Researcher: The target is a bacterial CENP-V/GFA domain-containing protein: MSETWEGGCLCGDVRYRARGAPKWVAWCHCESCRRHSGAAAAAFAAFDEPDLETTRGAITRFASSPGMQRGFCARCGSTLTCQGGQRPGEVHLHVGSLDHPERLPPPTAQFFPEERLPWFPKDCVAPRAKPADAGSPGAG

The starting nanobody, numbered sequentially, is: EVQLVESGGGLVQAGGSLGLSCSASGLTVSRYAVGWYRQAPGKQREFVARILNSGTTIYADTVKGRFTISRDNAKNTVYLQMNSLKPEDTAVYYCSSPDSPINQYWGQGTLVTVSS

The predicted pose of the binder on its target:
Amino acid sequence: MSETWEGGCLCGDVRYRARGAPKWVAWCHCESCRRHSGAAAAAFAAFDEPDLETTRGAITRFASSPGMQRGFCARCGSTLTCQGGQRPGEVHLHVGSLDHPERLPPPTAQFFPEERLPWFPKDCVAPRAKPADAGSPGAG
Amino acid sequence: EVQLVESGGGLVQAGGSLGLSCSASGLTVSRYAVGWYRQAPGKQREFVARILNSGTTIYADTVKGRFTISRDNAKNTVYLQMNSLKPEDTAVYYCSSPDSPINQYWGQGTLVTVSS
Repeated sequence: MSETWEGGCLCGDVRYRARGAPKWVAWCHCESCRRHSGAAAAAFAAFDEPDLETTRGAITRFASSPGMQRGFCARCGSTLTCQGGQRPGEVHLHVGSLDHPERLPPPTAQFFPEERLPWFPKDCVAPRAKPADAGSPGAG
Repeated sequence: EVQLVESGGGLVQAGGSLGLSCSASGLTVSRYAVGWYRQAPGKQREFVARILNSGTTIYADTVKGRFTISRDNAKNTVYLQMNSLKPEDTAVYYCSSPDSPINQYWGQGTLVTVSS
């Protein structure tokens, strides 16, 4: 309960607070994450859903696939969350929406490295960490 | 509910060809990346090929030039044409559709055996 992470959208309409340490920090290279965020790759910090609280406004959600919800600000478009799917009970914060993303442990894994843009650095995870492919069976 | 159903597996001699199909229901193959993974006995599952919703195709280095992935949007089906097959291509082939770090659907698999 002593660790909290605050964040929100660019325009300030939507704010949140997450409690505790993130369960993991990782890159995702999949096409859907790139298209929704507009970034060359998306970085996520994972939390349990009960530890996330919206403190201002409301997160607007887009159903990107059956059971999946991608959260964003309706006014400015900032991407905030990804949740649902085959990992119920978790919410994944877009790292760029955190107030102090520099305080996160560096990403230790990347999802879907086969979709990584060819010019994106291959060494995007911490030097002591082994890559994880949580979206691919048998990759872990 | 999403279902991915693979078909077309079987026994083929080295140098031969085999076509796999993945029929999808509950998701639209033109809107999601759909691909193939394989798992040989005693090995970890490995990426084979994927077609992105943009139509861009991605292949593992071990299959480039031999395998072709394609998609038929009207049939909601993704295909993997496998040519110049080698004994090391023997595996259970799985259709998969990833959308995020936490959402990736899998079929039940179809066995491909390549005899020497």

Modeller: All structures and binding effects here are computed predictions, with none measured in a laboratory.

Researcher: What happens to binding in the R50I+L52I variant?

Modeller: It likely drops sharply. In the binder's CDR2, R50 forms salt bridges with target E114 and E115, while L52 rests against target E31 and E115. The variant has no reliable modelled pose. Losing the charge is a plausible cause, but the two mutations cannot be separated.

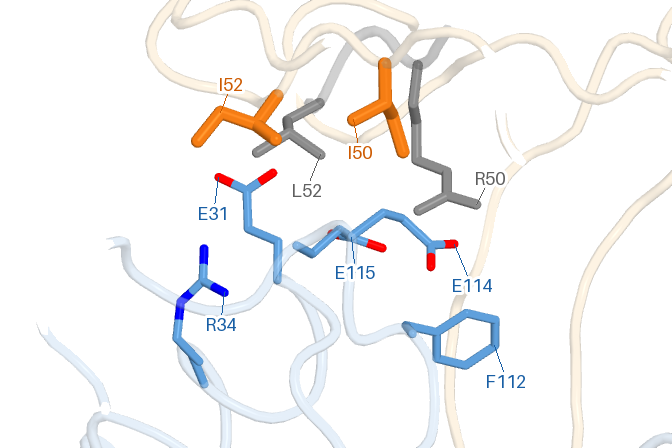
R50I+L52I near target E31, E114 and E115, with old side chains gray, new ones orange and target residues blue. Only one of the repeated predictions is pictured each time, with dashes for its possible hydrogen bonds; the text goes by what most predictions agree on, which may be fewer bonds.

Researcher: What verdict would you give D99S+Y105E?

Modeller: Unfavourable; predicted binding goes down. In CDR3, D99 hydrogen-bonds to target S32, S64, S65 and R70, and Y105 to the backbone of target P66. Both replacements only graze the target, and the pose shifts.

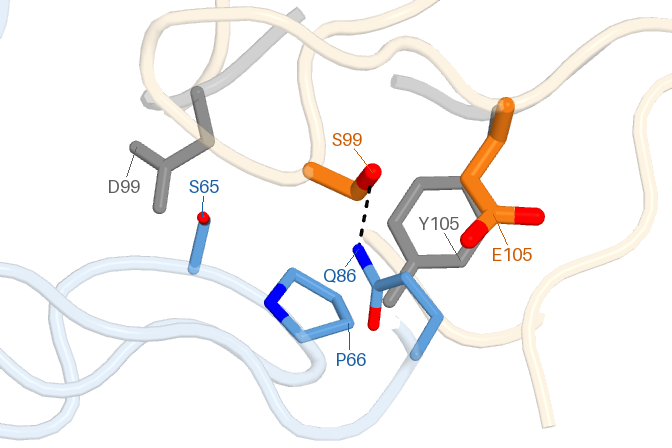
D99S+Y105E near target S65, P66 and Q86, with the old binder overlaid on the new pose.

Researcher: Where does D99Y stand relative to the current lead?

Modeller: Behind it in predicted binding. Tyrosine loses aspartate's hydrogen bonds and merely brushes target S65, M68 and Q86. The ring seems a poor substitute for a compact carboxylate among the target's serines.

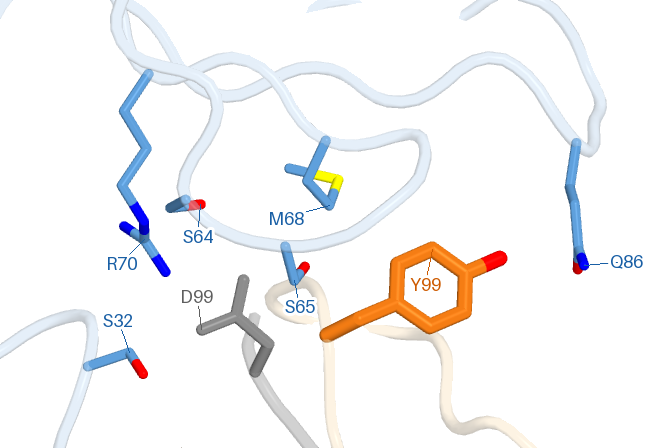
D99Y beside target S32, S64, S65 and R70.

Researcher: What happens to binding with Q104S?

Modeller: It likely goes down. This CDR3 position keeps its backbone hydrogen bond to target Q86 but loses contact with target F112 and G135. Serine is probably too short to reach them.

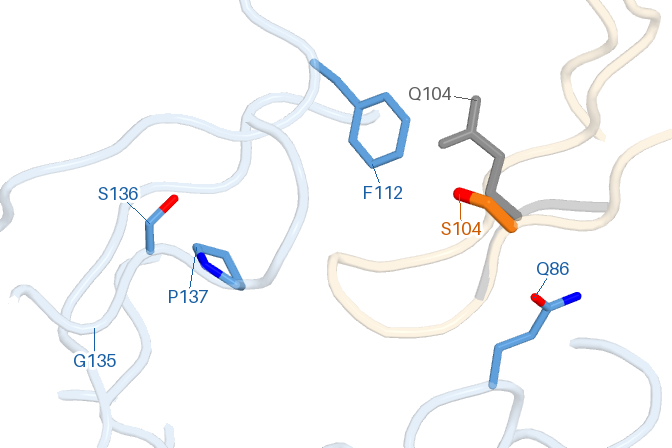
Q104S beside target Q86, F112 and G135.

Researcher: What is your verdict on R50K?

Modeller: Favourable; predicted binding goes up, and this becomes the current lead. Lysine keeps arginine's packing and salt bridges with target E114 and E115. Either positive side chain suits that acidic pair, and the contacts do not explain lysine's advantage.

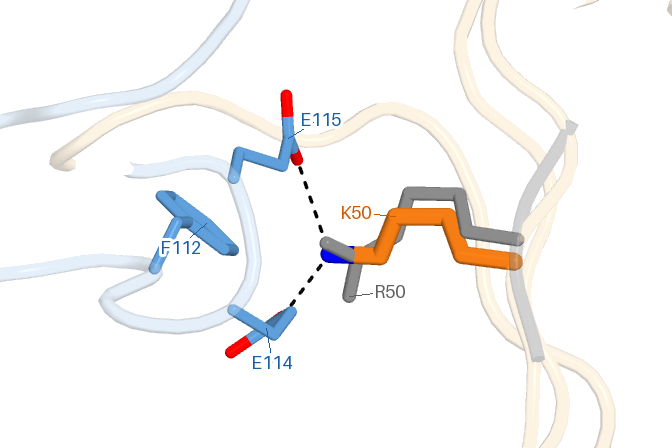
R50K beside target F112, E114 and E115.

Researcher: With K50 in place, where does I102L stand?

Modeller: About level in predicted binding, so I102 stays. Both side chains fit this CDR3 position against target M68, Q83, R87 and H92, with leucine exchanging target G84 for C82. The site appears to accept either hydrophobic shape.

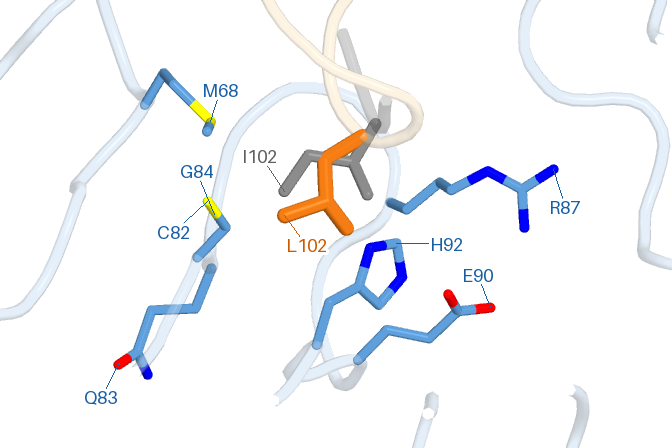
I102L among target M68, C82, Q83, R87 and H92.

Researcher: What does D99W do to binding?

Modeller: It likely falls steeply. In the current lead's model, D99 has different neighbours, lying against target F112 near the like charges of E114 and E115. Tryptophan removes that apparent repulsion but only skims the surface, including target S65, R70 and F112. Its bulk seems to find no snug fit.

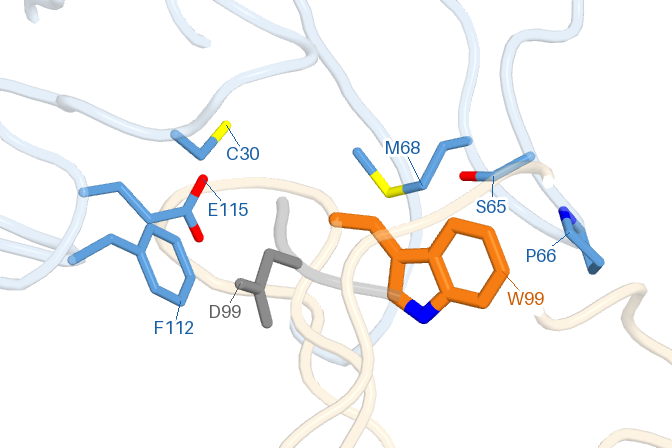
D99W near target C30, S65, M68 and F112.

Researcher: How would you judge D99K+Q104T?

Modeller: Very unfavourable; predicted binding goes far down. K99 meets target Q86 instead of F112 and forms no salt bridge, while T104 retains glutamine's contact with target F112. Binder I102 also trades target M68 and Q83 for W24 and F111. CDR3 may be seated less well, though neither mutation can be blamed alone.

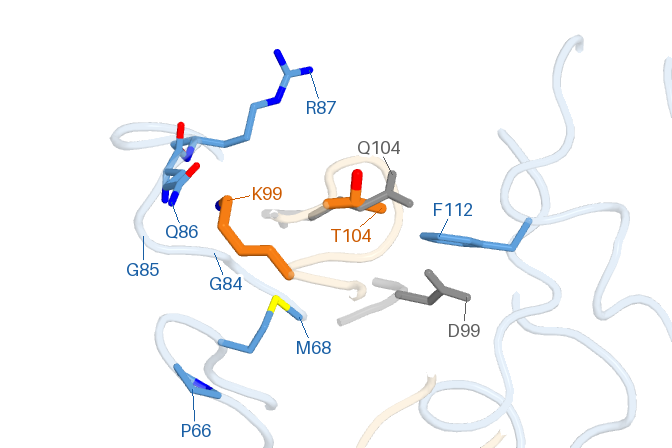
D99K+Q104T near target M68, Q86 and F112, with the old binder overlaid on the new pose.

Researcher: Where does S54D stand against the current lead?

Modeller: Behind it, by prediction. S54 in CDR2 hydrogen-bonds to target E31 through both backbone and side chain. Aspartate loses those bonds and sets a negative charge beside the glutamate. That probably outweighs a salt bridge gained between binder D99 and target R70.

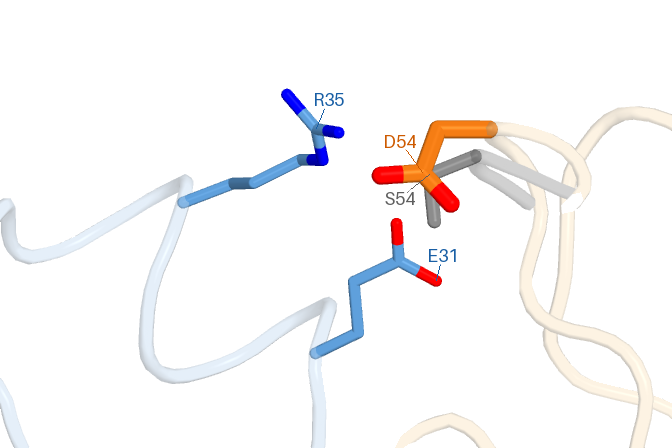
S54D beside target E31 and R35.

Researcher: What happens to binding with K50I+L52N?

Modeller: It likely goes down. I50 touches target E115 but forms neither salt bridge, and N52 keeps target E31 while losing E115. Binder I58 also loses target E114 and E115. Both rounds that remove the charge at position 50 fare poorly, suggesting it matters, although both also alter L52.

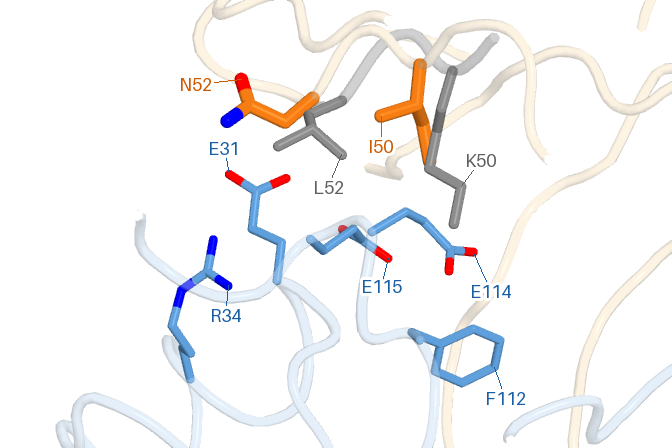
K50I+L52N near target E31, E114 and E115.

Researcher: What verdict does N103K get?

Modeller: Strongly unfavourable; predicted binding drops a long way. N103 in CDR3 hydrogen-bonds to the backbone of target P66. Lysine keeps contact with target G85 and adds M68 but loses that bond, while binder S100 loses its contact with M68. A short amide may suit this spot better than a long, charged chain.

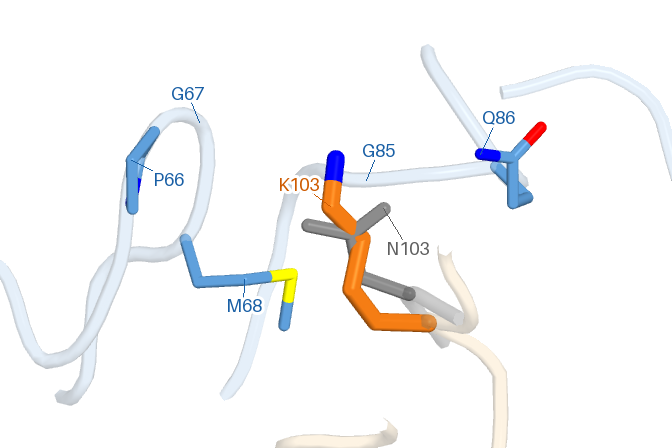
N103K beside target P66, M68 and G85.

Researcher: How does D99V compare with the current lead?

Modeller: It trails in predicted binding. Valine lies against target S65 and M68 instead of F112, and binder I102 loses target M68 and Q83. Small, aromatic, positive and branched replacements have now all fallen behind, alone or in pairs, which suggests the carboxylate itself is useful.

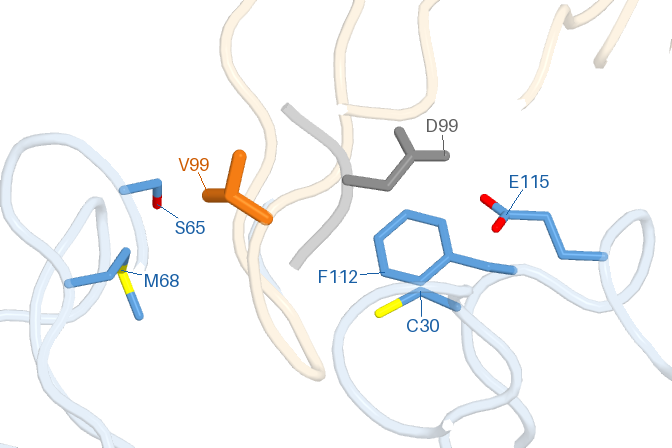
D99V near target S65, M68 and F112.

Researcher: What happens to binding with Y105H?

Modeller: It likely weakens. In the current lead, Y105 leans on target Q86, whereas histidine makes only glancing contact with target P66 and Q86. The smaller ring probably covers this surface less well.

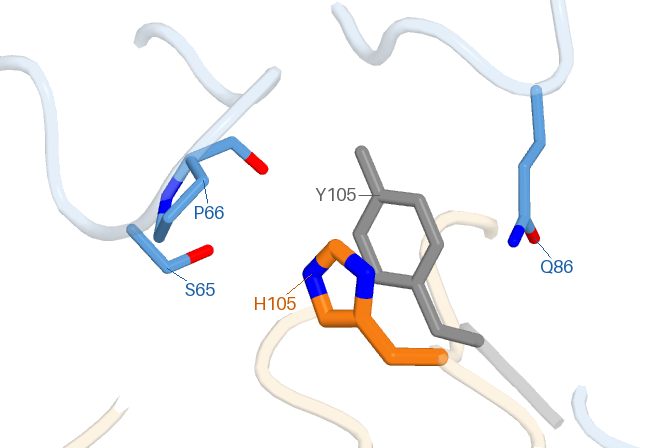
Y105H beside target S65, P66 and Q86.

Researcher: What verdict would you give P98H?

Modeller: Favourable; predicted binding rises, and H98 joins K50 in the current lead. Proline at this CDR3 position hardly reaches target S65. Histidine sits against target C30 and F112 and hydrogen-bonds to E115, so its polar ring appears to fill unused space. Next door, binder D99 gains contact with target S64 and a salt bridge to R70.

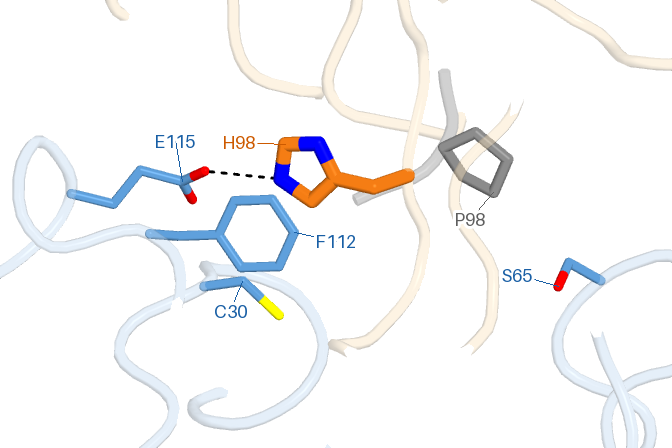
P98H among target C30, S65, F112 and E115.

Researcher: Where does I102K stand relative to that design?

Modeller: Behind it in predicted binding. Lysine gains target W24 but gives up isoleucine's packing with M68, C82 and Q83, and brings a positive charge close to target R87. Since leucine is tolerated, this site seems to prefer an uncharged, hydrophobic side chain.

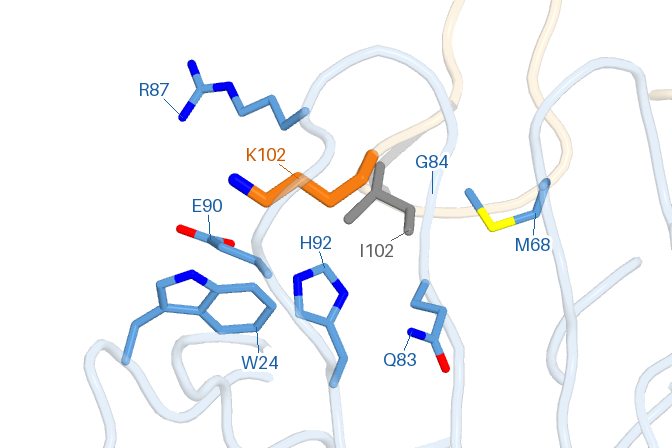
I102K among target W24, M68, Q83, R87 and H92.

Researcher: What happens to binding with N53R+S100G?

Modeller: It likely goes up, and both mutations enter the current lead. In CDR2, R53 keeps the backbone hydrogen bond to target E31 but loses asparagine's side-chain bonds to E31 and R35, and sits near the latter's positive charge. In CDR3, G100 gives up serine's contact with target M68 and makes little contact itself.

Neither change explains the gain locally. Glycine may let the loop settle differently: binder P101 gains a backbone hydrogen bond to target R87, binder I102 reaches target E90, and binder D99 meets target M68 while losing hydrogen bonds to S32 and R70. This round cannot show which mutation helps.

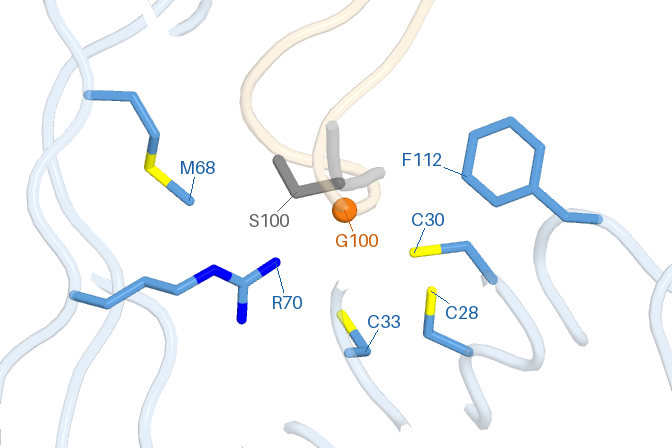
S100G near target C28, C30, C33, M68, R70 and F112.

Researcher: Where does I58L stand against the current lead?

Modeller: Roughly level in predicted binding, so I58 stays. Isoleucine in this CDR2 position touches target E114 and E115, and leucine only E115. The missing contact apparently matters little.

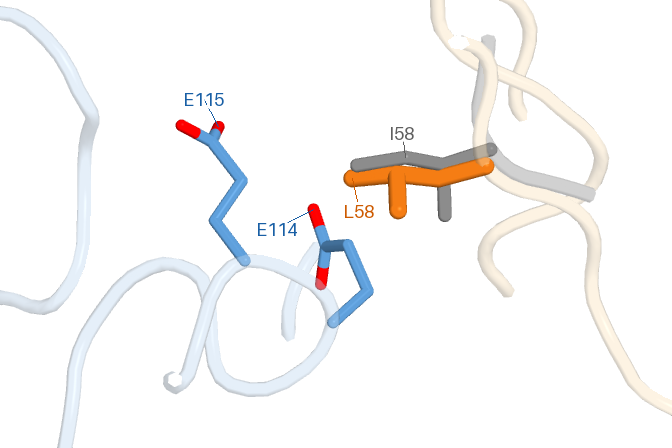
I58L beside target E114 and E115.

Researcher: Which design comes out best overall?

Modeller: The one carrying R50K+N53R+P98H+S100G, which is predicted to bind far better than the start and has a confidently modelled interface. Its sequence is: EVQLVESGGGLVQAGGSLGLSCSASGLTVSRYAVGWYRQAPGKQREFVAKILRSGTTIYADTVKGRFTISRDNAKNTVYLQMNSLKPEDTAVYYCSSHDGPINQYWGQGTLVTVSS

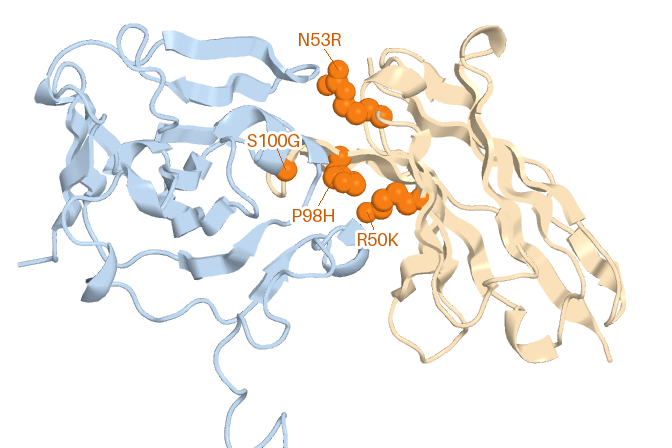
The final complex, with the target pale blue, the binder pale orange and the side chains that differ from the start as orange spheres.

Researcher: What does this target want from a binder?

Modeller: The predictions favour an interface carried by CDR2 and CDR3. In CDR2, they favour a positive residue at 50, preferably lysine, facing target E114 and E115, with isoleucine or leucine at 58 alongside. A neutral hydrogen-bond donor at 54 suits target E31.

In CDR3, they favour histidine at 98 against target C30, F112 and E115, aspartate at 99 for target S64, S65 and R70, and a branched hydrophobic residue at 102 against target M68 and H92. Binder N103 and Y105 are worth keeping for their contacts with target P66 and Q86, as is Q104 for its reach to target F112. Binder R53 and G100 are supported only as a pair.

They argue against replacing D99, placing an acid at 54, putting lysine at 102 or 103, shrinking 104 to serine or 105 to histidine, and removing the charge at 50 while changing L52.